Side-chain edits to a minibinder against a Neisseriaceae phage associated protein

The starting design is a 66-residue helical minibinder that sits against a mostly helical face of its target, a phage associated protein from Neisseriaceae. All structures and binding outcomes here are computed, and none has been measured.

Target sequence: MHTFDLTWGLPHNGRTCRRAVLRPLTIGGELAAIAEIDELPPLADDAAASAQTERGVRETLIYWSHQISIEGVPPDVLTADYLMDNLVSEDYKQILGEMAILVKKSTAASDGHAPDETAAQAETGA

Starting design: NDDIKAAARYLIDSGRTGELVQYLLAIDEPEETVARALASLDFTEDQKKMADKVLEKYRLLKRARQ

Predicted starting complex, target first:
């Protein structure tokens, strides 16, 4: 779990909501995201760069709609379309960086080693 | 360097190649640095094709921003 504040924030009910929580994608969220992506119109391999960019962003926002919570924005409002319309480019780039932090935390945890850098890493067997 | 490898490992394993392209664009590392990082990962043949497409799209979109 990773908590941060958006720079610009998202609008809901006349307020600007900035507090975000980013979580690892659940199996249920992954399957839902895949189903949503499968419903998108096919994109030709030789489509214009702008169309390729839009598709990449839309797929990304579909995944994030299942990984991000925003304080003050109900989950059923926080869709890929809502993000496409309201998430400013600077905040989008911010989330990309925060996702990398989340991934690194998951990698460190999967080492089977407590964050406590201690003698456990010494492999005592040596 | 390890950040690129970790992101690529996770996102390619998940099939989230579009997100990987967007991540690479945000950090804006040289194409050769990205190419070497992707090449260093132990990918299946299908994942290598995904990584090749990621690099191609990264190059295309990075140039389009100029």
């Amino acid at each position: 779990m990773h908590t941060f504040d958006l720079t610009w924030g998202l609008p809901h009910n006349g307020r600007t909501c900035r507090r975000a929580v980013l979580r690892p994608l659940t199996i249920g969220g992954e399957l839902a995201a895949i189903a949503e992506i499968d419903e998108l119109p096919p994109l030709a391999d030789d489509a214009a760069a702008s169309a390729q960019t839009e598709r990449g962003v839309r797929e990304t926002l579909i995944y994030w709609s299942h990984q991000i919570s925003i304080e003050g924005v109900p989950p059923d409002v926080l869709t890929a379309d809502y993000l496409m319309d309201n998430l400013v480019s600077e905040d989008y780039k911010q989330i990309l960086g925060e996702m990398a932090i989340l991934v690194k935390k998951s990698t460190a945890a999967s080492d089977g080693h407590a964050p406590d850098e201690t003698a456990a890493q010494a492999e005592t067997g040596a | 360097n390890d950040d690129i490898k970790a992101a690529a490992r996770y996102l390619i394993d998940s099939g989230r190649t579009g997100e990987l392209v967007q991540y690479l664009l945000a950090i804006d590392e040289p194409e050769e640095t990205v190419a070497r990082a992707l090449a260093s990962l132990d990918f299946t043949e299908d994942q290598k094709k995904m990584a090749d497409k990621v690099l191609e799209k990264y190059r295309l979109l990075k140039r389009a921003r100029q």

In binder helix 1, Asp3 forms a salt bridge with target Lys104, and Tyr10 rests against target Val103. Arg16, in the following loop, engages target Tyr63 and Gln67. From helix 2, Glu19 meets target Thr60 and Trp64, Gln22 meets Tyr92 and Leu96, Tyr23 meets Ala100, and Ala26 meets Leu96. In helix 4, Leu61 touches target Ala49, and Arg65 lies near the like charge of target Lys93. Each edit is compared with the working design, the best so far.

1. L60Y, in helix 4, is predicted to bind worse. The original leucine only grazes target Ala49 and Gln52. With tyrosine the complex cannot be placed reliably, so the contacts offer no explanation. The starting design stays.

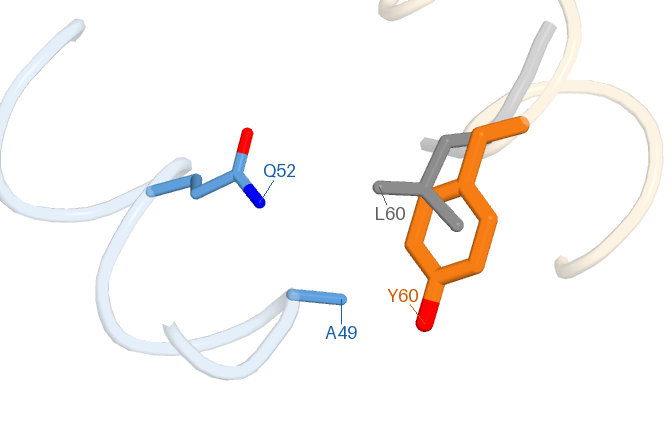
L60Y overlaid on the earlier pose near target Ala49 and Gln52, with the old side chain gray, the new one orange and target residues blue. Here and below, any dashes link polar atoms that lie close in one sampled model; some don't hold up in repeat predictions, and the text doesn't count them.

2. Q22E, in helix 2, makes the modelled interaction much stronger. Glutamate retains glutamine's hydrogen bond to target Tyr92 and its packing with Tyr92 and Leu96, and also lies against Gly56 and Val57. Binder Glu19 gains packing with target Trp64, while binder Ala26 leaves Leu96. A carboxylate may accept the tyrosine's hydrogen bond better than an amide of similar shape. Q22E enters the working design.

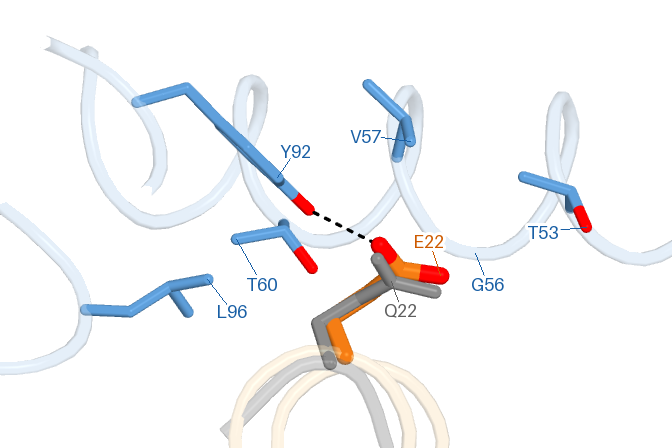
Q22E with target Gly56, Val57, Tyr92 and Leu96.

3. S14Q, in helix 1, is less likely to bind, by the model. Serine scarcely reaches target Glu30, whereas glutamine lies against Leu25. Binder Tyr10 gains hydrogen bonds to target Gln67 and the Leu25 backbone, but binder Glu22 loses Gly56 and Val57, and binder Leu61 loses Ala49. The longer side chain may shift the binder away from more useful contacts. Ser14 stays.

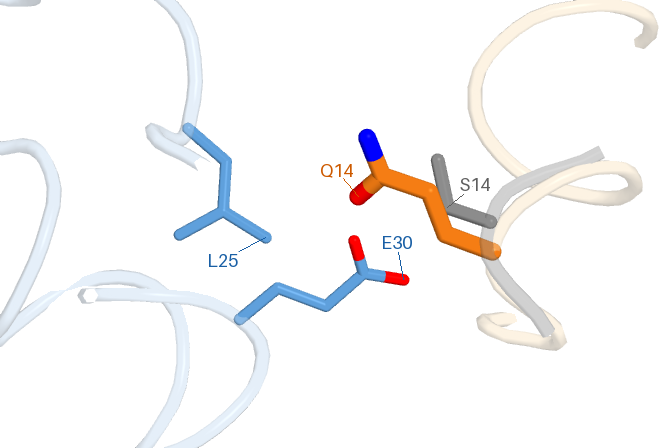
S14Q beside target Leu25 and Glu30.

4. E19L, in helix 2, is predicted to bind far worse. Glutamate fits against target Thr60 and Trp64 and hydrogen-bonds to the tryptophan. Leucine cannot accept that bond, which may contribute, although the variant has no dependable pose to inspect. The edit is dropped.

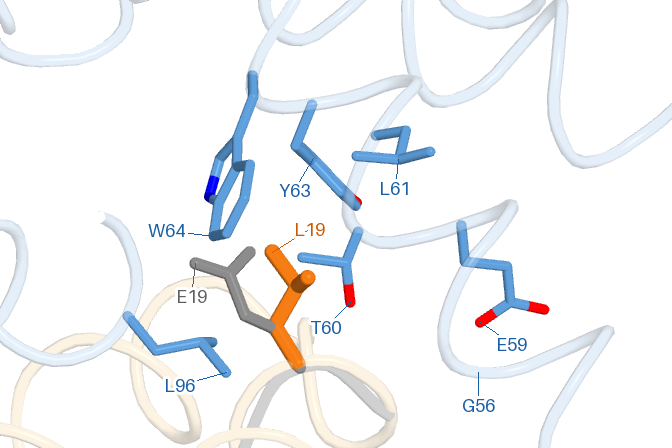
E19L overlaid on the earlier pose near target Thr60, Tyr63 and Trp64.

5. E19H also leaves the modelled interaction much weaker, and the binder's placement is again uncertain. Histidine can form hydrogen bonds, but its rigid, mostly neutral ring presumably cannot reproduce glutamate's fit with target Thr60 and Trp64. Glu19 stays.

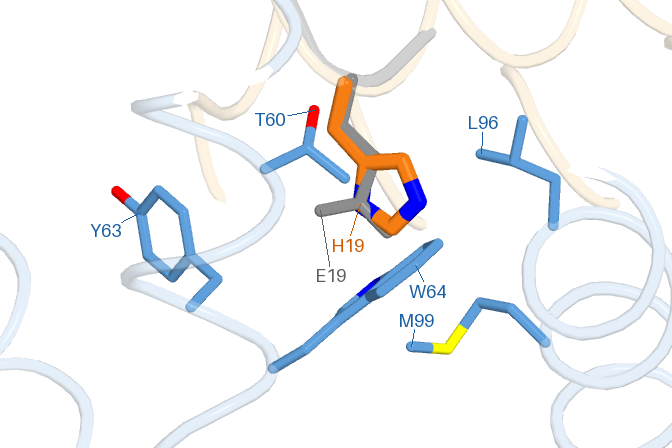
E19H overlaid on the earlier pose near target Thr60 and Trp64.

6. L61F, in helix 4, is predicted to bind worse. Phenylalanine touches target Ala49 just as leucine does, while binder Glu22 loses contact with target Gly56. The ring adds bulk without finding another partner and may disturb the seating of helix 2. Leu61 is retained.

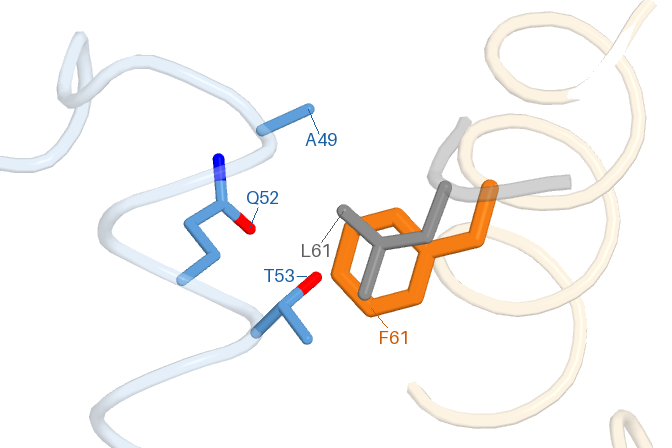
L61F with target Ala49, Gln52 and Thr53.

7. L60Y, now made alongside Glu22, is more likely to bind, by the model. Leucine only brushes target Gln52, whereas tyrosine settles against Ala49, and binder Ala6 gains contact with target Lys104. Only Q22E separates this design from design 1, suggesting that the larger ring helps once helix 2 is better anchored. L60Y joins the working design.

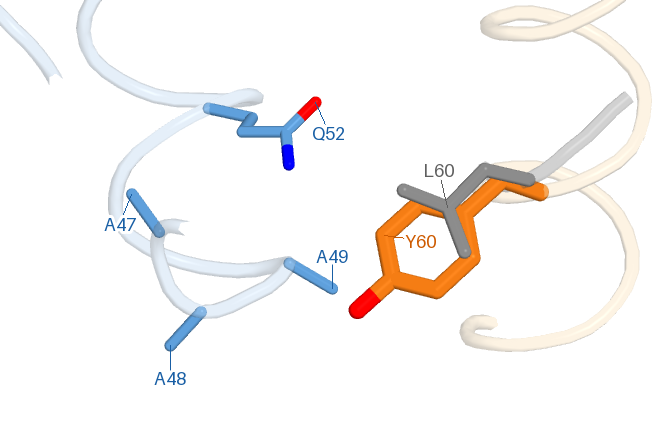
L60Y beside target Ala47, Ala48, Ala49 and Gln52.

8. R16H, in the loop after helix 1, is far less likely to bind, by the model. Arginine lies along target Tyr63 and hydrogen-bonds to Gln67. Histidine is shorter and usually uncharged, so it may be unable to do both, though no reliable pose is available to check this. Arg16 stays.

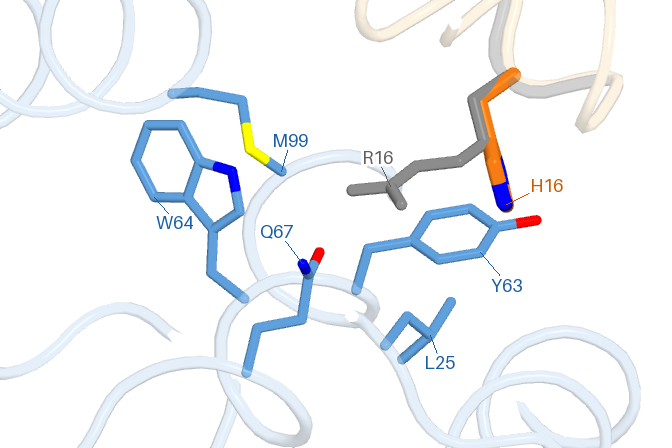
R16H overlaid on the earlier pose near target Tyr63 and Gln67.

9. With E22A, the modelled interaction gets much weaker. Alanine keeps only target Gly56, giving up Val57, Leu96 and Tyr92, including the hydrogen bond. Binder Tyr23 also loses target Ala100, while binder Leu61 gains Gln52. A methyl group appears too small to span this site, and the edit is discarded.

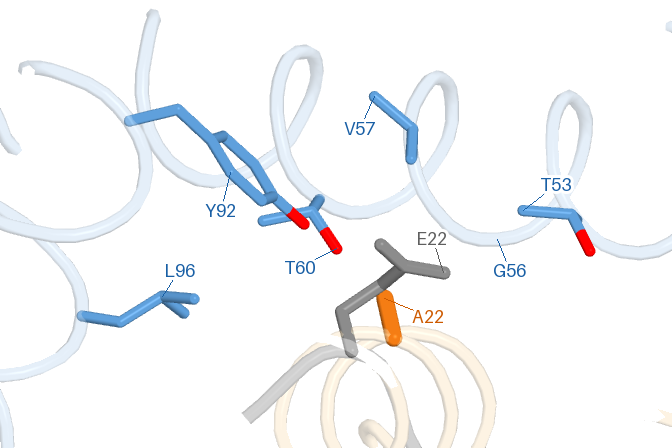
E22A with target Gly56, Val57, Tyr92 and Leu96.

10. Y10M, in helix 1, is predicted to bind worse. Methionine preserves the contact with target Val103, but binder Ala6 loses target Lys104. The rigid ring may steady this helix against the target better than a flexible chain does. Tyr10 remains.

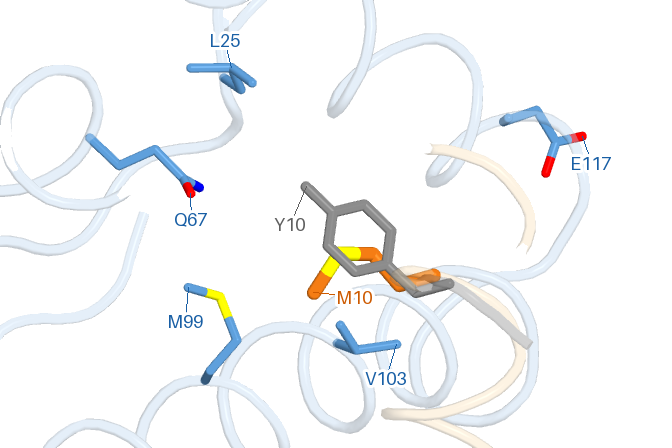
Y10M near target Met99 and Val103.

11. R16F makes the modelled interaction much weaker and leaves the pose unresolved. Phenylalanine could in principle stack with target Tyr63, but it cannot hydrogen-bond to Gln67. Taken with histidine, this suggests that a ring does not replace arginine's reach and charged, hydrogen-donating tip. Arg16 is kept.

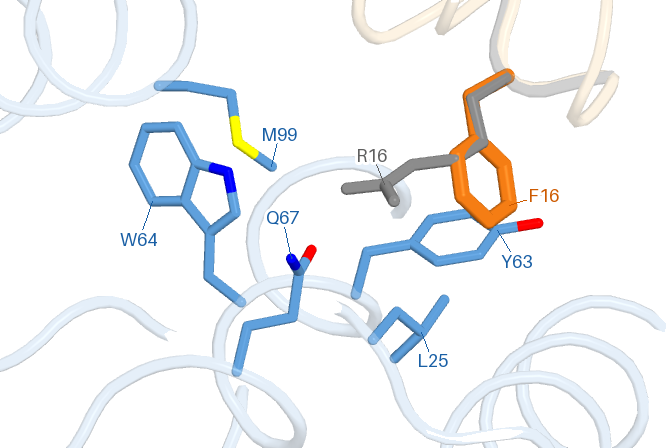
R16F overlaid on the earlier pose near target Tyr63 and Gln67.

12. A7L, in helix 1, is predicted to bind better. Alanine has no consistent contact with the target, whereas leucine reaches Met99 and Ala100. Binder Asp3 also gains target Ala100, as binder Tyr23 loses it. The likely benefit is that leucine covers a nonpolar patch beyond alanine's reach. A7L is carried into the working design.

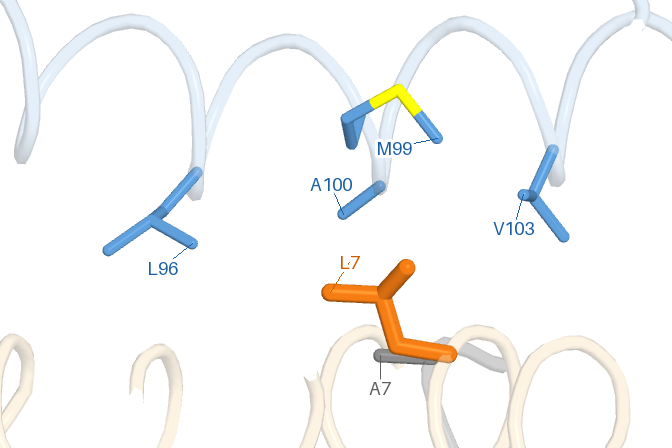
A7L with the old binder overlaid on the new pose, near target Met99, Ala100 and Val103.

13. E22N is far less likely to bind, by the model. Asparagine touches target Gly56 and hydrogen-bonds to its backbone, to Thr60 and to Tyr92, but lacks glutamate's packing with Val57, Tyr92 and Leu96. Extra hydrogen bonds apparently do not make up for a shorter, neutral side chain. Glu22 stays.

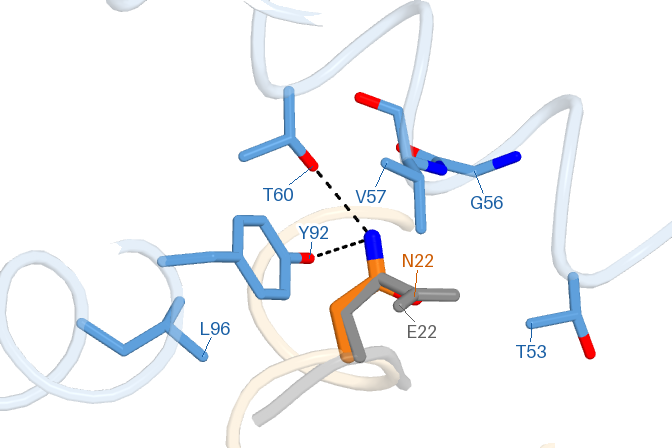
E22N with target Gly56, Thr60, Tyr92 and Leu96.

14. E22L is likewise predicted to bind far worse. Leucine holds on to target Gly56 and Val57 but loses Tyr92 and Leu96. Across the residues tried here, the site seems to favor both length and a charged acceptor, which only glutamate combines. The working design is unchanged.

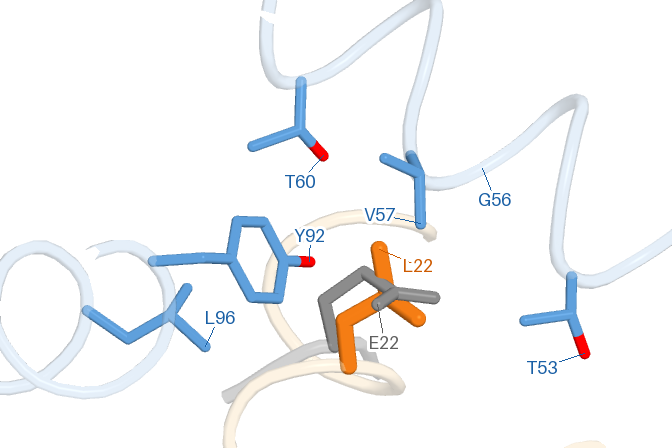
E22L among target Gly56, Val57, Tyr92 and Leu96.

15. E19D weakens the modelled interaction sharply. Aspartate touches and hydrogen-bonds to target Thr60 but no longer reaches Trp64. Binder Glu22 loses target Leu96, while binder Tyr10 gains Met99. Since the charge is preserved, the missing methylene is the probable cause. The edit is set aside.

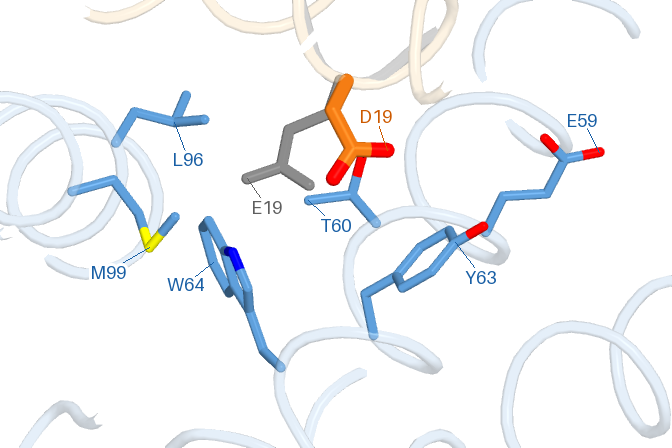
E19D near target Thr60 and Trp64.

16. E19I is predicted to bind worse, by a smaller margin than the other replacements at this position. Isoleucine keeps target Thr60 and exchanges Trp64 for Tyr63 and Met99. This nonpolar packing may partly offset the lost hydrogen bond, though the contacts do not explain why leucine fails to do the same. Glu19 remains.

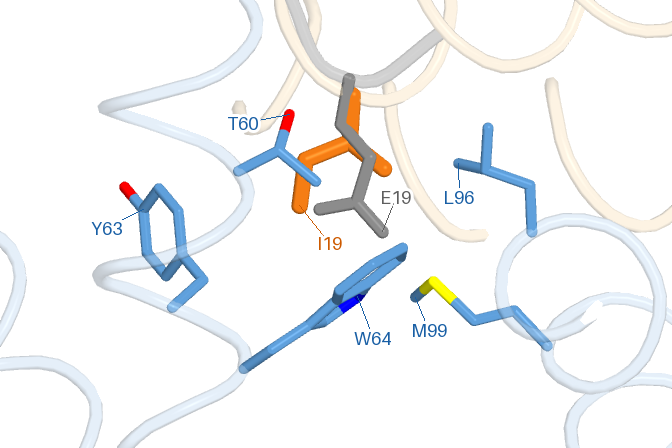
E19I among target Thr60, Tyr63, Trp64 and Met99.

17. A6R, in helix 1, leaves predicted binding about the same. Alanine touches target Lys104, and arginine extends to Val103 and Thr107 as well. However, binder Asp3 loses target Ala100 and its salt bridge with Lys104, and binder Leu7 trades Met99 for Val103. The gains and losses seem to cancel, and Ala6 is kept.

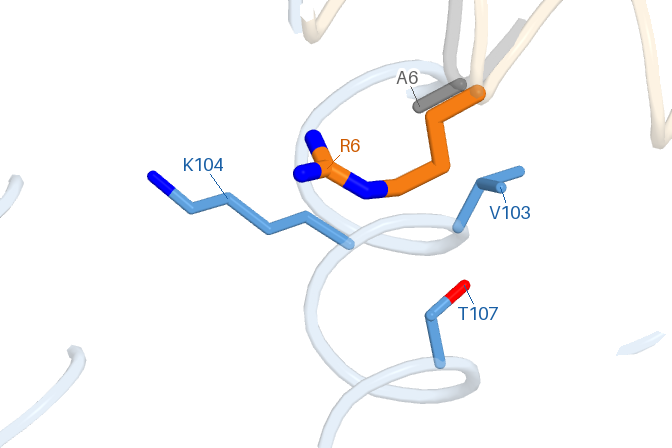
A6R with target Val103, Lys104 and Thr107.

The best design overall is design 12, which carries Q22E, L60Y and A7L. It has a confidently modelled interface and is predicted to bind far better than the starting design.

Final design: NDDIKALARYLIDSGRTGELVEYLLAIDEPEETVARALASLDFTEDQKKMADKVLEKYRYLKRARQ

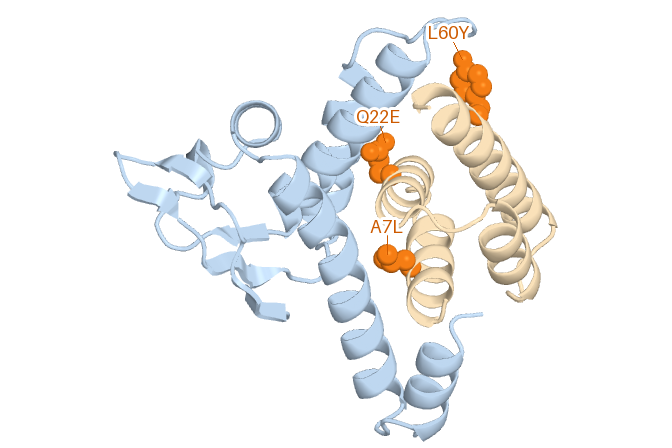
The whole final complex, with the target pale blue, the binder pale orange and the side chains that differ from the start as orange spheres.

For this target, the predictions favor an interface built on binder positions 16, 19 and 22. Arg16 supplies a long hydrogen-bond donor for target Gln67 that also lies along Tyr63. Glu19 reaches target Trp64 while resting against Thr60, and Glu22 hydrogen-bonds to target Tyr92 while contacting Gly56, Val57 and Leu96. Around these, the predictions favor nonpolar coverage: Leu7 over target Met99 and Ala100, Tyr10 against Val103, and Leu61 and Tyr60 at Ala49, with Tyr60 helping only alongside Glu22. Binder Asp3 keeps its salt bridge to target Lys104, but was never itself varied.

The predictions disfavor shortening or neutralizing either glutamate, placing a ring at position 16, replacing Tyr10 with methionine, and adding bulk at positions 14 or 61. New contacts do not ensure better predicted binding, particularly when they displace existing ones.